User: The target is an ABC-type transport auxiliary lipoprotein component domain-containing protein from Rhodobacterales.

Target sequence: MWTSKASILVLALVATACSGPAKQVLLTSTAPELRIRPIVASVEIRDLSLPRYAASDDLVVLGEDGVVETVTNTVWADTPERSITLSLATNLGAITGARVASEPWPFSTSPEAQVVVTVTRLLGQPGGQLQFTGQYAISAVASSISDRSGSFNIVVPVEGTGPDALARAQGAAISQLSEIIARRLAR

Starting minibinder: SEEEEDLEAAEEASNALAQLFFNLAIELRAYLKEKGRYTPENFARLTHQLYKAVRALFKRAAEKPKEDPQIAINELREAHEAILKQ

Here is the predicted structure of the unmutated complex.
Amino acid sequence: MWTSKASILVLALVATACSGPAKQVLLTSTAPELRIRPIVASVEIRDLSLPRYAASDDLVVLGEDGVVETVTNTVWADTPERSITLSLATNLGAITGARVASEPWPFSTSPEAQVVVTVTRLLGQPGGQLQFTGQYAISAVASSISDRSGSFNIVVPVEGTGPDALARAQGAAISQLSEIIARRLAR
Amino acid sequence: SEEEEDLEAAEEASNALAQLFFNLAIELRAYLKEKGRYTPENFARLTHQLYKAVRALFKRAAEKPKEDPQIAINELREAHEAILKQ
Repeated sequence: MWTSKASILVLALVATACSGPAKQVLLTSTAPELRIRPIVASVEIRDLSLPRYAASDDLVVLGEDGVVETVTNTVWADTPERSITLSLATNLGAITGARVASEPWPFSTSPEAQVVVTVTRLLGQPGGQLQFTGQYAISAVASSISDRSGSFNIVVPVEGTGPDALARAQGAAISQLSEIIARRLAR
Repeated sequence: SEEEEDLEAAEEASNALAQLFFNLAIELRAYLKEKGRYTPENFARLTHQLYKAVRALFKRAAEKPKEDPQIAINELREAHEAILKQ
């Protein structure tokens, strides 16, 4: 009586044995060398708007046939919207010397400007290129600067086929966006 | 204002250079595959040479917003041609 049920349980346990826990990839972004004087002393960066495929914790890539695919057993260590927003804030602070922080604004005085980024494409191909496109808007909050906006189309090489190469390409693209926004904060 | 117009012009030039770089990298990949020379490492190495040229041209566009953007576009095409001849 016990033989069949014990065998089924052992088989079920083996059938549920999967690959190990998903590997986690950190986004890294190096602040660019650019240094400029901004026309505002403080800036709030709102959480970036990402297309659905790029907002997921899954690492996604452009496949050979133009189809978006997930990288198996691999995820971002933090939500992409949050990690990209924080990286942009850090880079902008390094470039401008202004007080730059992501939402929610942590200081008692209002920020002088606010930045909103809407991403239309963030997708990389292993051993190919990563494309990062969208629009940004910079608006006055506690200042008299004029509102301004623009578009960006950033392309960087993916120097390798592993998830590390994709993360580095994404970090380089974020560095370039931080330069673009910093220049608009200077004029 | 003149400053705002200059920034917009530099942005447009940079976007055009990025699109050209994207297209030229596709051409390079196709060329390497046709010649039986494609590996991800070889493509990345050659594309990196082109990318360095693009980065310098972005900086030039930001610093010289009134310059005819066709000058930078032509320089990028010449760099691409030089890479293909390697």

All structures and binding outcomes here are computational predictions, not measurements.

The first round changes binder alanine 44 to glutamine and arginine 55 to lysine, both in helix 2. Ala44 touches target Glu159, while Arg55 contacts target Gln176 and forms a salt bridge with Glu179. Is this an improvement or a regression?

Model: A predicted regression, so the starting design remains the current lead. The variant has no reliable modelled position on the target. Glutamine may crowd the interface, or lysine may miss arginine's contacts, but their effects cannot be separated.

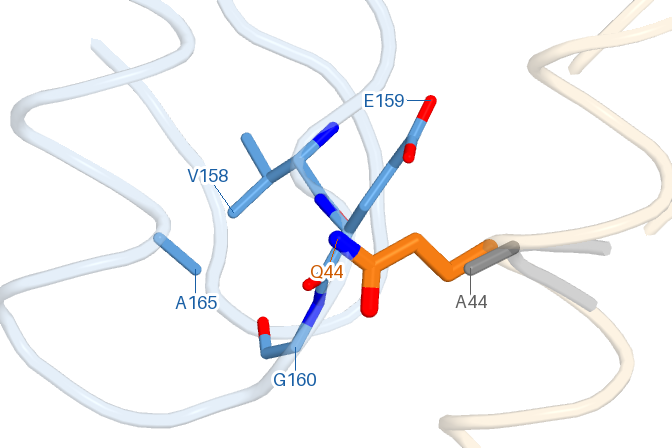
Alanine 44 to glutamine, overlaid on the earlier pose, with the old side chain gray, the new one orange and target residues, including Glu159, blue. The close-ups each come from a single predicted structure, whose polar contacts are dashed; the discussion ignores those that don't recur across predictions.

User: In helix 2, binder Phe43 rests against target Gly127 and Gly128. After changing phenylalanine 43 to leucine, does the binder attach better?

Model: Yes, it is predicted to attach better, and this becomes the current lead. Leu43 touches only target Gly127. A smaller side chain may fit this loop more comfortably, though the contacts alone don't explain the gain.

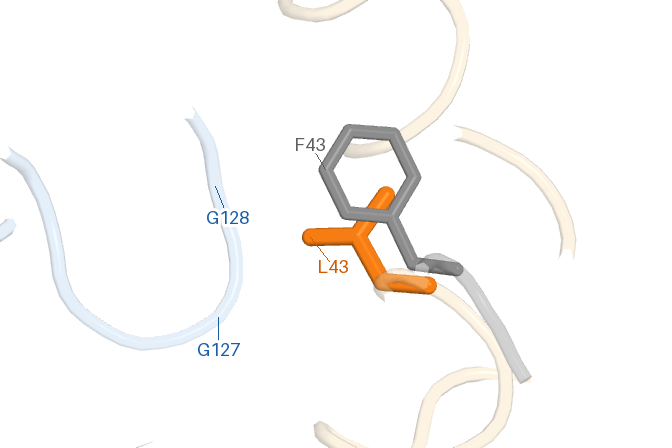
Phenylalanine 43 to leucine, beside target Gly127 and Gly128.

User: Binder Arg55 now hydrogen-bonds to target Gln176. If the current lead changes arginine 55 to histidine, which way does binding move?

Model: Sharply downward in the prediction, so arginine stays. No dependable bound arrangement emerges. Histidine is shorter and mostly uncharged, so it probably cannot replace arginine beside target Gln176 and acidic Glu179.

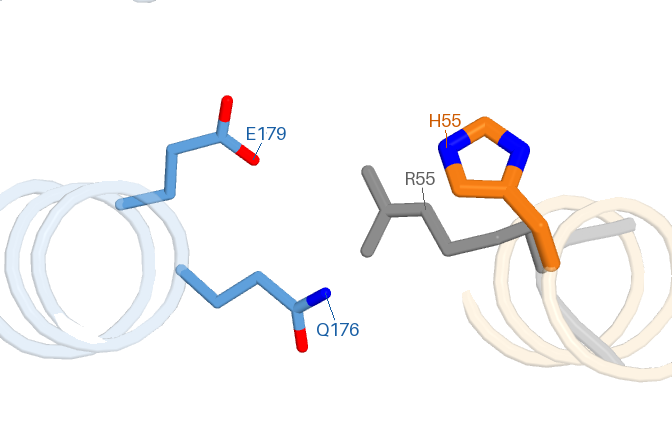
Arginine 55 to histidine, with target Gln176 and Glu179.

User: In helix 1, binder Asn15 hydrogen-bonds to target Ser151 and Asn153 and touches Phe152. Is changing asparagine 15 to isoleucine likely to harm binding?

Model: Yes, the predicted harm is large, and the change is dropped. The binder's placement becomes uncertain. Isoleucine's side chain cannot form hydrogen bonds, which likely leaves polar groups on this target strand without partners.

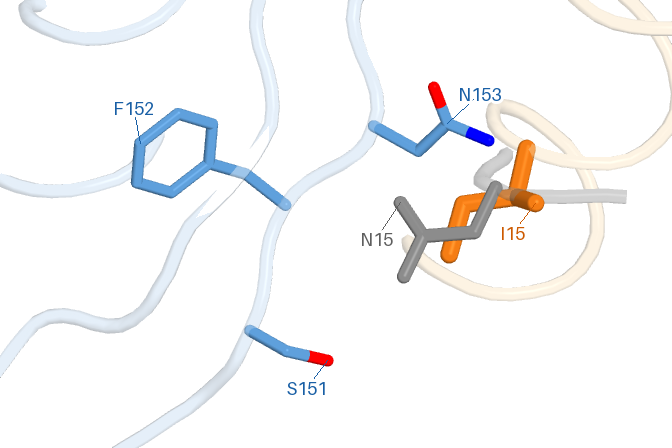
Asparagine 15 to isoleucine, against target Ser151, Phe152 and Asn153.

User: Binder Ile26, in helix 1, only grazes target Gln129. Is isoleucine 26 to proline an improvement or a regression?

Model: A large predicted regression, so isoleucine stays. The complex cannot be modelled with confidence. With so little contact to lose, the likely cause is helix distortion, since proline lacks the backbone hydrogen that helical bonding needs.

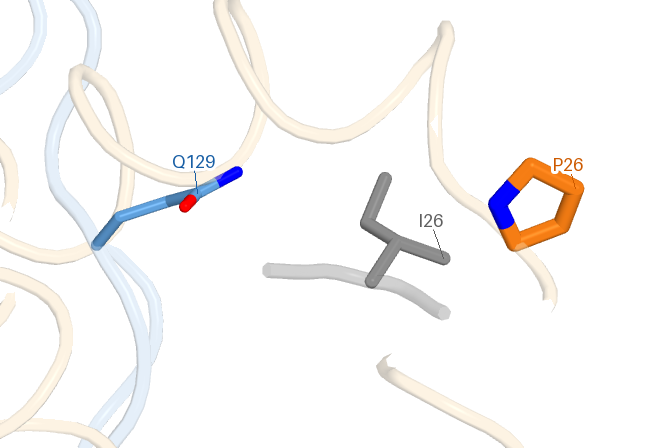
Isoleucine 26 to proline, overlaid on the earlier pose near target Gln129.

User: One turn along, binder Arg29 forms a salt bridge with target Glu64. Does changing arginine 29 to proline make it attach better?

Model: No, it is predicted to attach far less well, and the current lead stands. Its position on the target is unresolved. Proline removes the positive charge and probably bends the helix, and either could matter.

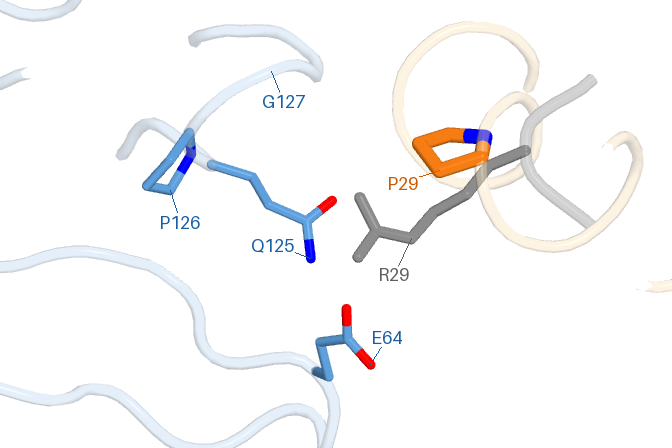
Arginine 29 to proline, overlaid on the earlier pose near target Glu64 and Pro126.

User: Binder Glu11, in helix 1, hydrogen-bonds to target Tyr136 and forms a salt bridge with Arg184. Where would glutamate 11 to isoleucine take binding?

Model: Far downward, by prediction, so glutamate is retained. No trustworthy contacts can be read from this variant. Isoleucine offers neither a charge nor a side-chain hydrogen bond acceptor, so it probably suits this polar patch poorly.

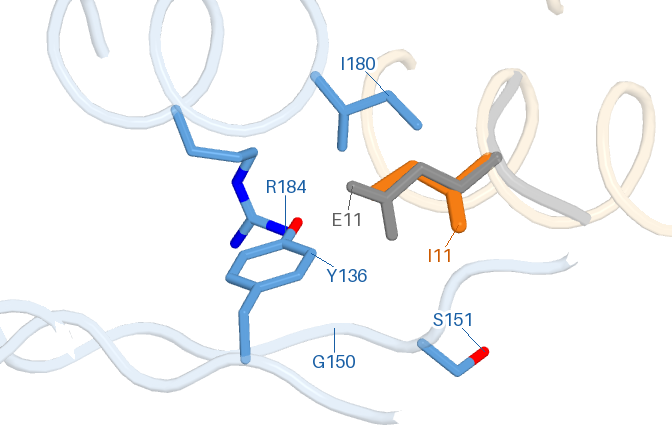
Glutamate 11 to isoleucine, overlaid on the earlier pose near target Tyr136 and Arg184.

User: Binder Ala62, in helix 2, has no consistent target contact in the current lead. Is alanine 62 to tyrosine likely to be harmful?

Model: No, the predicted benefit is large, making this the current lead. Tyr62 lies against target Arg183, which binder Leu7 now touches too, although binder Lys33 loses its salt bridge with target Glu64. The ring plausibly spans a gap that alanine cannot, giving the arginine a broad surface to rest on.

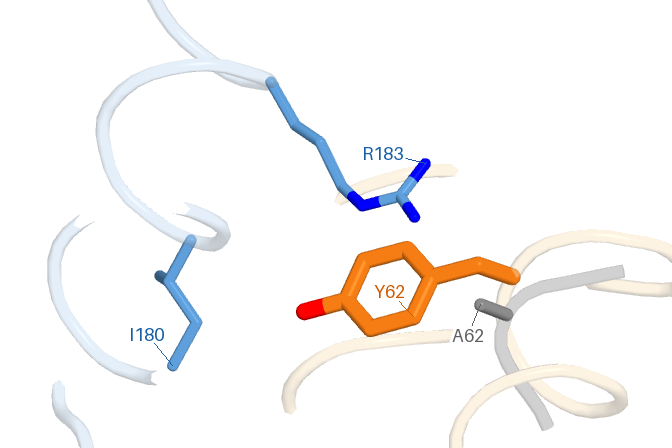
Alanine 62 to tyrosine, beside target Ile180 and Arg183.

User: Binder Phe22, in helix 1, contacts target Gln129, Gln131 and Val155, and its backbone hydrogen-bonds to Gln129. Is phenylalanine 22 to isoleucine an improvement or a regression?

Model: A large computed regression, so phenylalanine stays. Ile22 still touches target Gln131 and Val155 but loses both interactions with Gln129. The shorter, branched side chain probably covers these strands less well than the ring.

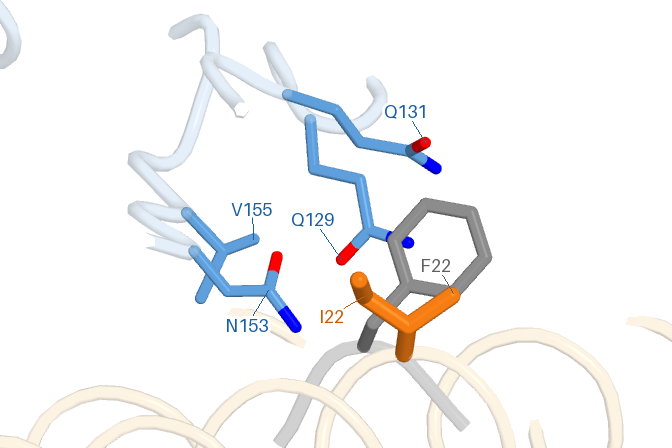
Phenylalanine 22 to isoleucine, with target Gln129, Gln131 and Val155.

User: Binder Arg55 engages target Gln176 and Glu179, and binder Tyr62 contacts target Arg183. After arginine 55 to serine and tyrosine 62 to glutamate together, does it attach better?

Model: No, predicted attachment is much weaker, and neither change is kept. Glu62 forms a salt bridge with target Arg183, but Ser55 has no stable contact. Elsewhere, binder Lys33 regains target Glu64, while binder Leu7, Glu11 and Asn15 lose links to target Arg183, Arg184 and the Ser151 backbone, respectively. The new charge pairs apparently cannot offset the losses, though neither change can be blamed alone.

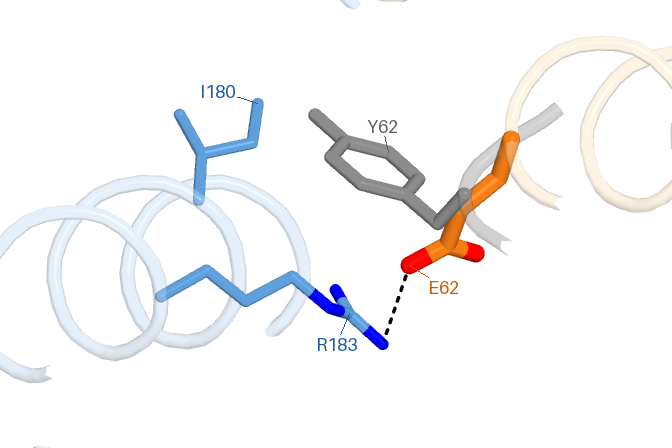
Tyrosine 62 to glutamate, beside target Ile180 and Arg183.

User: Binder Ala25, in helix 1, touches target Gln129. Binder Tyr51, in helix 2, rests on target Pro157 and hydrogen-bonds to Gln176. With alanine 25 to histidine and tyrosine 51 to valine, which way does binding move?

Model: Steeply downward, as modelled, so both are discarded. The bound arrangement is uncertain. Valine lacks tyrosine's reach and hydroxyl, and histidine may crowd target Gln129; either or both could be responsible.

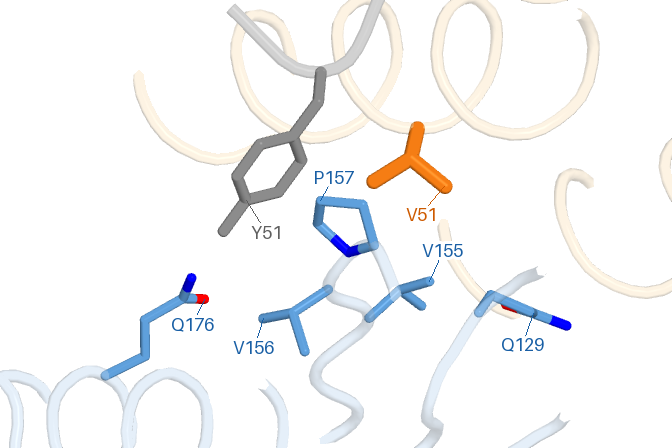
Tyrosine 51 to valine, with target Val156, Pro157 and Gln176.

User: At that same contact with target Gln129, is changing only binder alanine 25 to glycine likely to be harmful?

Model: No, it is predicted to help, and it joins the current lead. Gly25 hardly reaches target Gln129, whose hydrogen bond shifts from the backbone of binder Phe22 to that of Phe21. Binder Lys33 also recovers its salt bridge with target Glu64. Glycine usually destabilizes helices, but here the extra room may let the surfaces settle together.

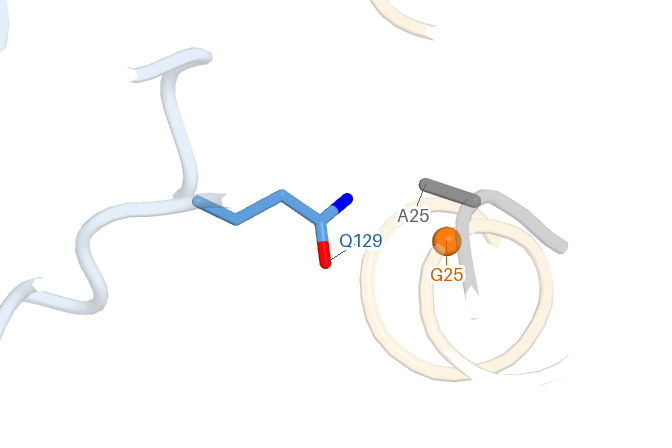
Alanine 25 to glycine, beside target Gln129.

User: Binder His48, in helix 2, touches and hydrogen-bonds to target Glu159. Is histidine 48 to methionine an improvement or a regression?

Model: Neither; predicted binding is on par, so histidine stays. Met48 lies against target Pro157 and Glu159 without the hydrogen bond. Added nonpolar contact may balance that loss.

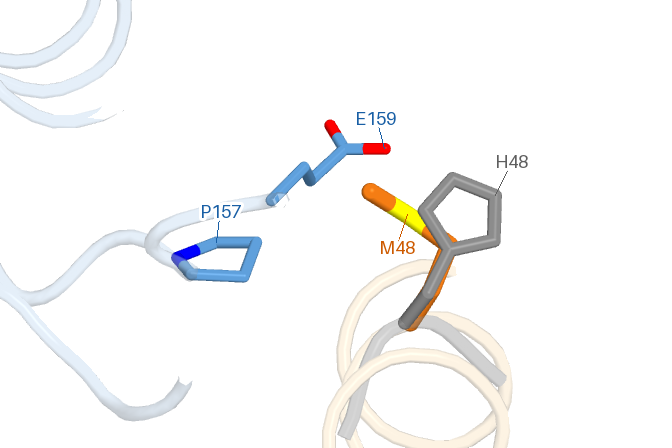
Histidine 48 to methionine, with target Pro157 and Glu159.

User: Next door, binder Thr47 just brushes target Gln129 and Pro157. After threonine 47 to leucine, does it attach better?

Model: No, it is expected to attach about as before, so the current lead is unchanged. Leu47 settles against target Gly128 and Gln129, but binder Lys33 loses target Glu64, perhaps cancelling any benefit.

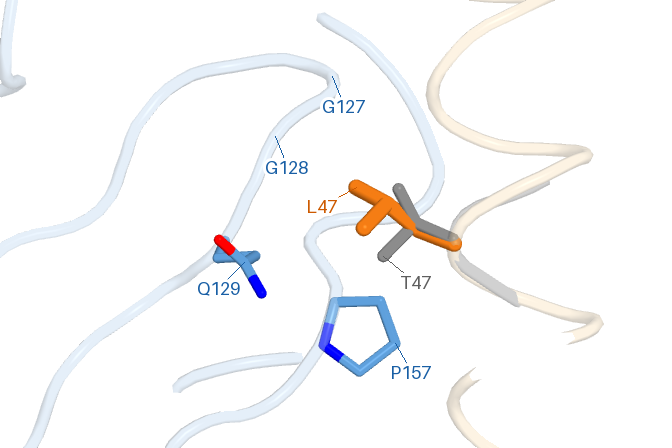
Threonine 47 to leucine, near target Gly128, Gln129 and Pro157.

User: Binder Phe58, also in helix 2, skims target Gln176, much as binder Thr47 skims target Gln129 and Pro157. Is combining threonine 47 to leucine with phenylalanine 58 to glutamine likely to be harmful?

Model: No, the pair is predicted to be beneficial, and both are kept. Leu47 again meets target Gly128 and Gln129, while Gln58 only grazes target Gln176. Binder Gln19 gains a hydrogen bond to target Gln131, and binder Arg55 gains one to target Gln176 plus a salt bridge with Glu179. Binder His48 loses its packing against target Glu159. Since leucine alone is neutral, glutamine seems to contribute, perhaps by giving Arg55 room, but it may need the leucine too.

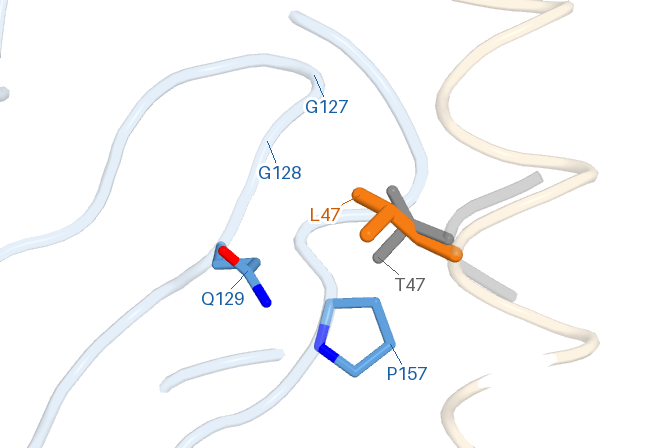
Threonine 47 to leucine in the paired variant, near target Gly128 and Gln129.

User: Which design is best overall, and what does this target want from a binder?

Model: That last variant, carrying Gly25, Leu43, Leu47, Gln58 and Tyr62, is predicted to bind far better than the start.

Its sequence: SEEEEDLEAAEEASNALAQLFFNLGIELRAYLKEKGRYTPENLARLLHQLYKAVRALQKRAYEKPKEDPQIAINELREAHEAILKQ

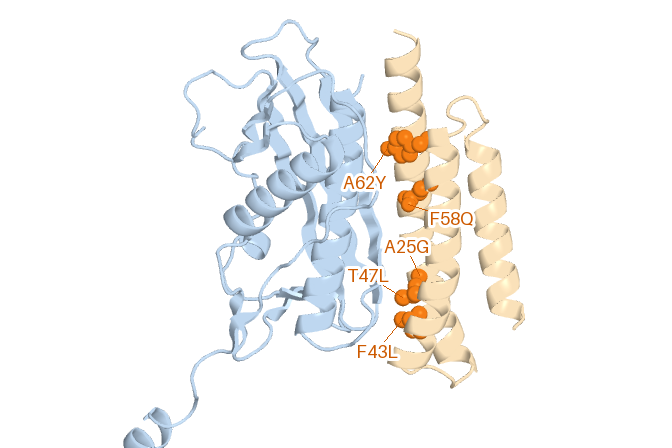
The whole final complex, with the target pale blue, the binder pale orange and side chains that differ from the start as orange spheres.

On binder helix 1, the predictions favor an acidic Glu11 for target Tyr136 and Arg184, a hydrogen-bonding Asn15 for target Ser151 and Asn153, and an aromatic Phe22 over target Gln131 and Val155. Binder position 25 does best with minimal bulk.

On helix 2, they favor a long, positive Arg55 beside target Gln176 and Glu179, tyrosine at 62 against target Arg183, leucine over phenylalanine at 43, and Leu47 together with Gln58. Binder Tyr51 looks worth keeping, though that evidence comes from a paired change, while position 48 accepts histidine or methionine.

The predictions argue against proline within helix 1, nonpolar replacements for binder Glu11 or Asn15, and shorter side chains at 22 or 55.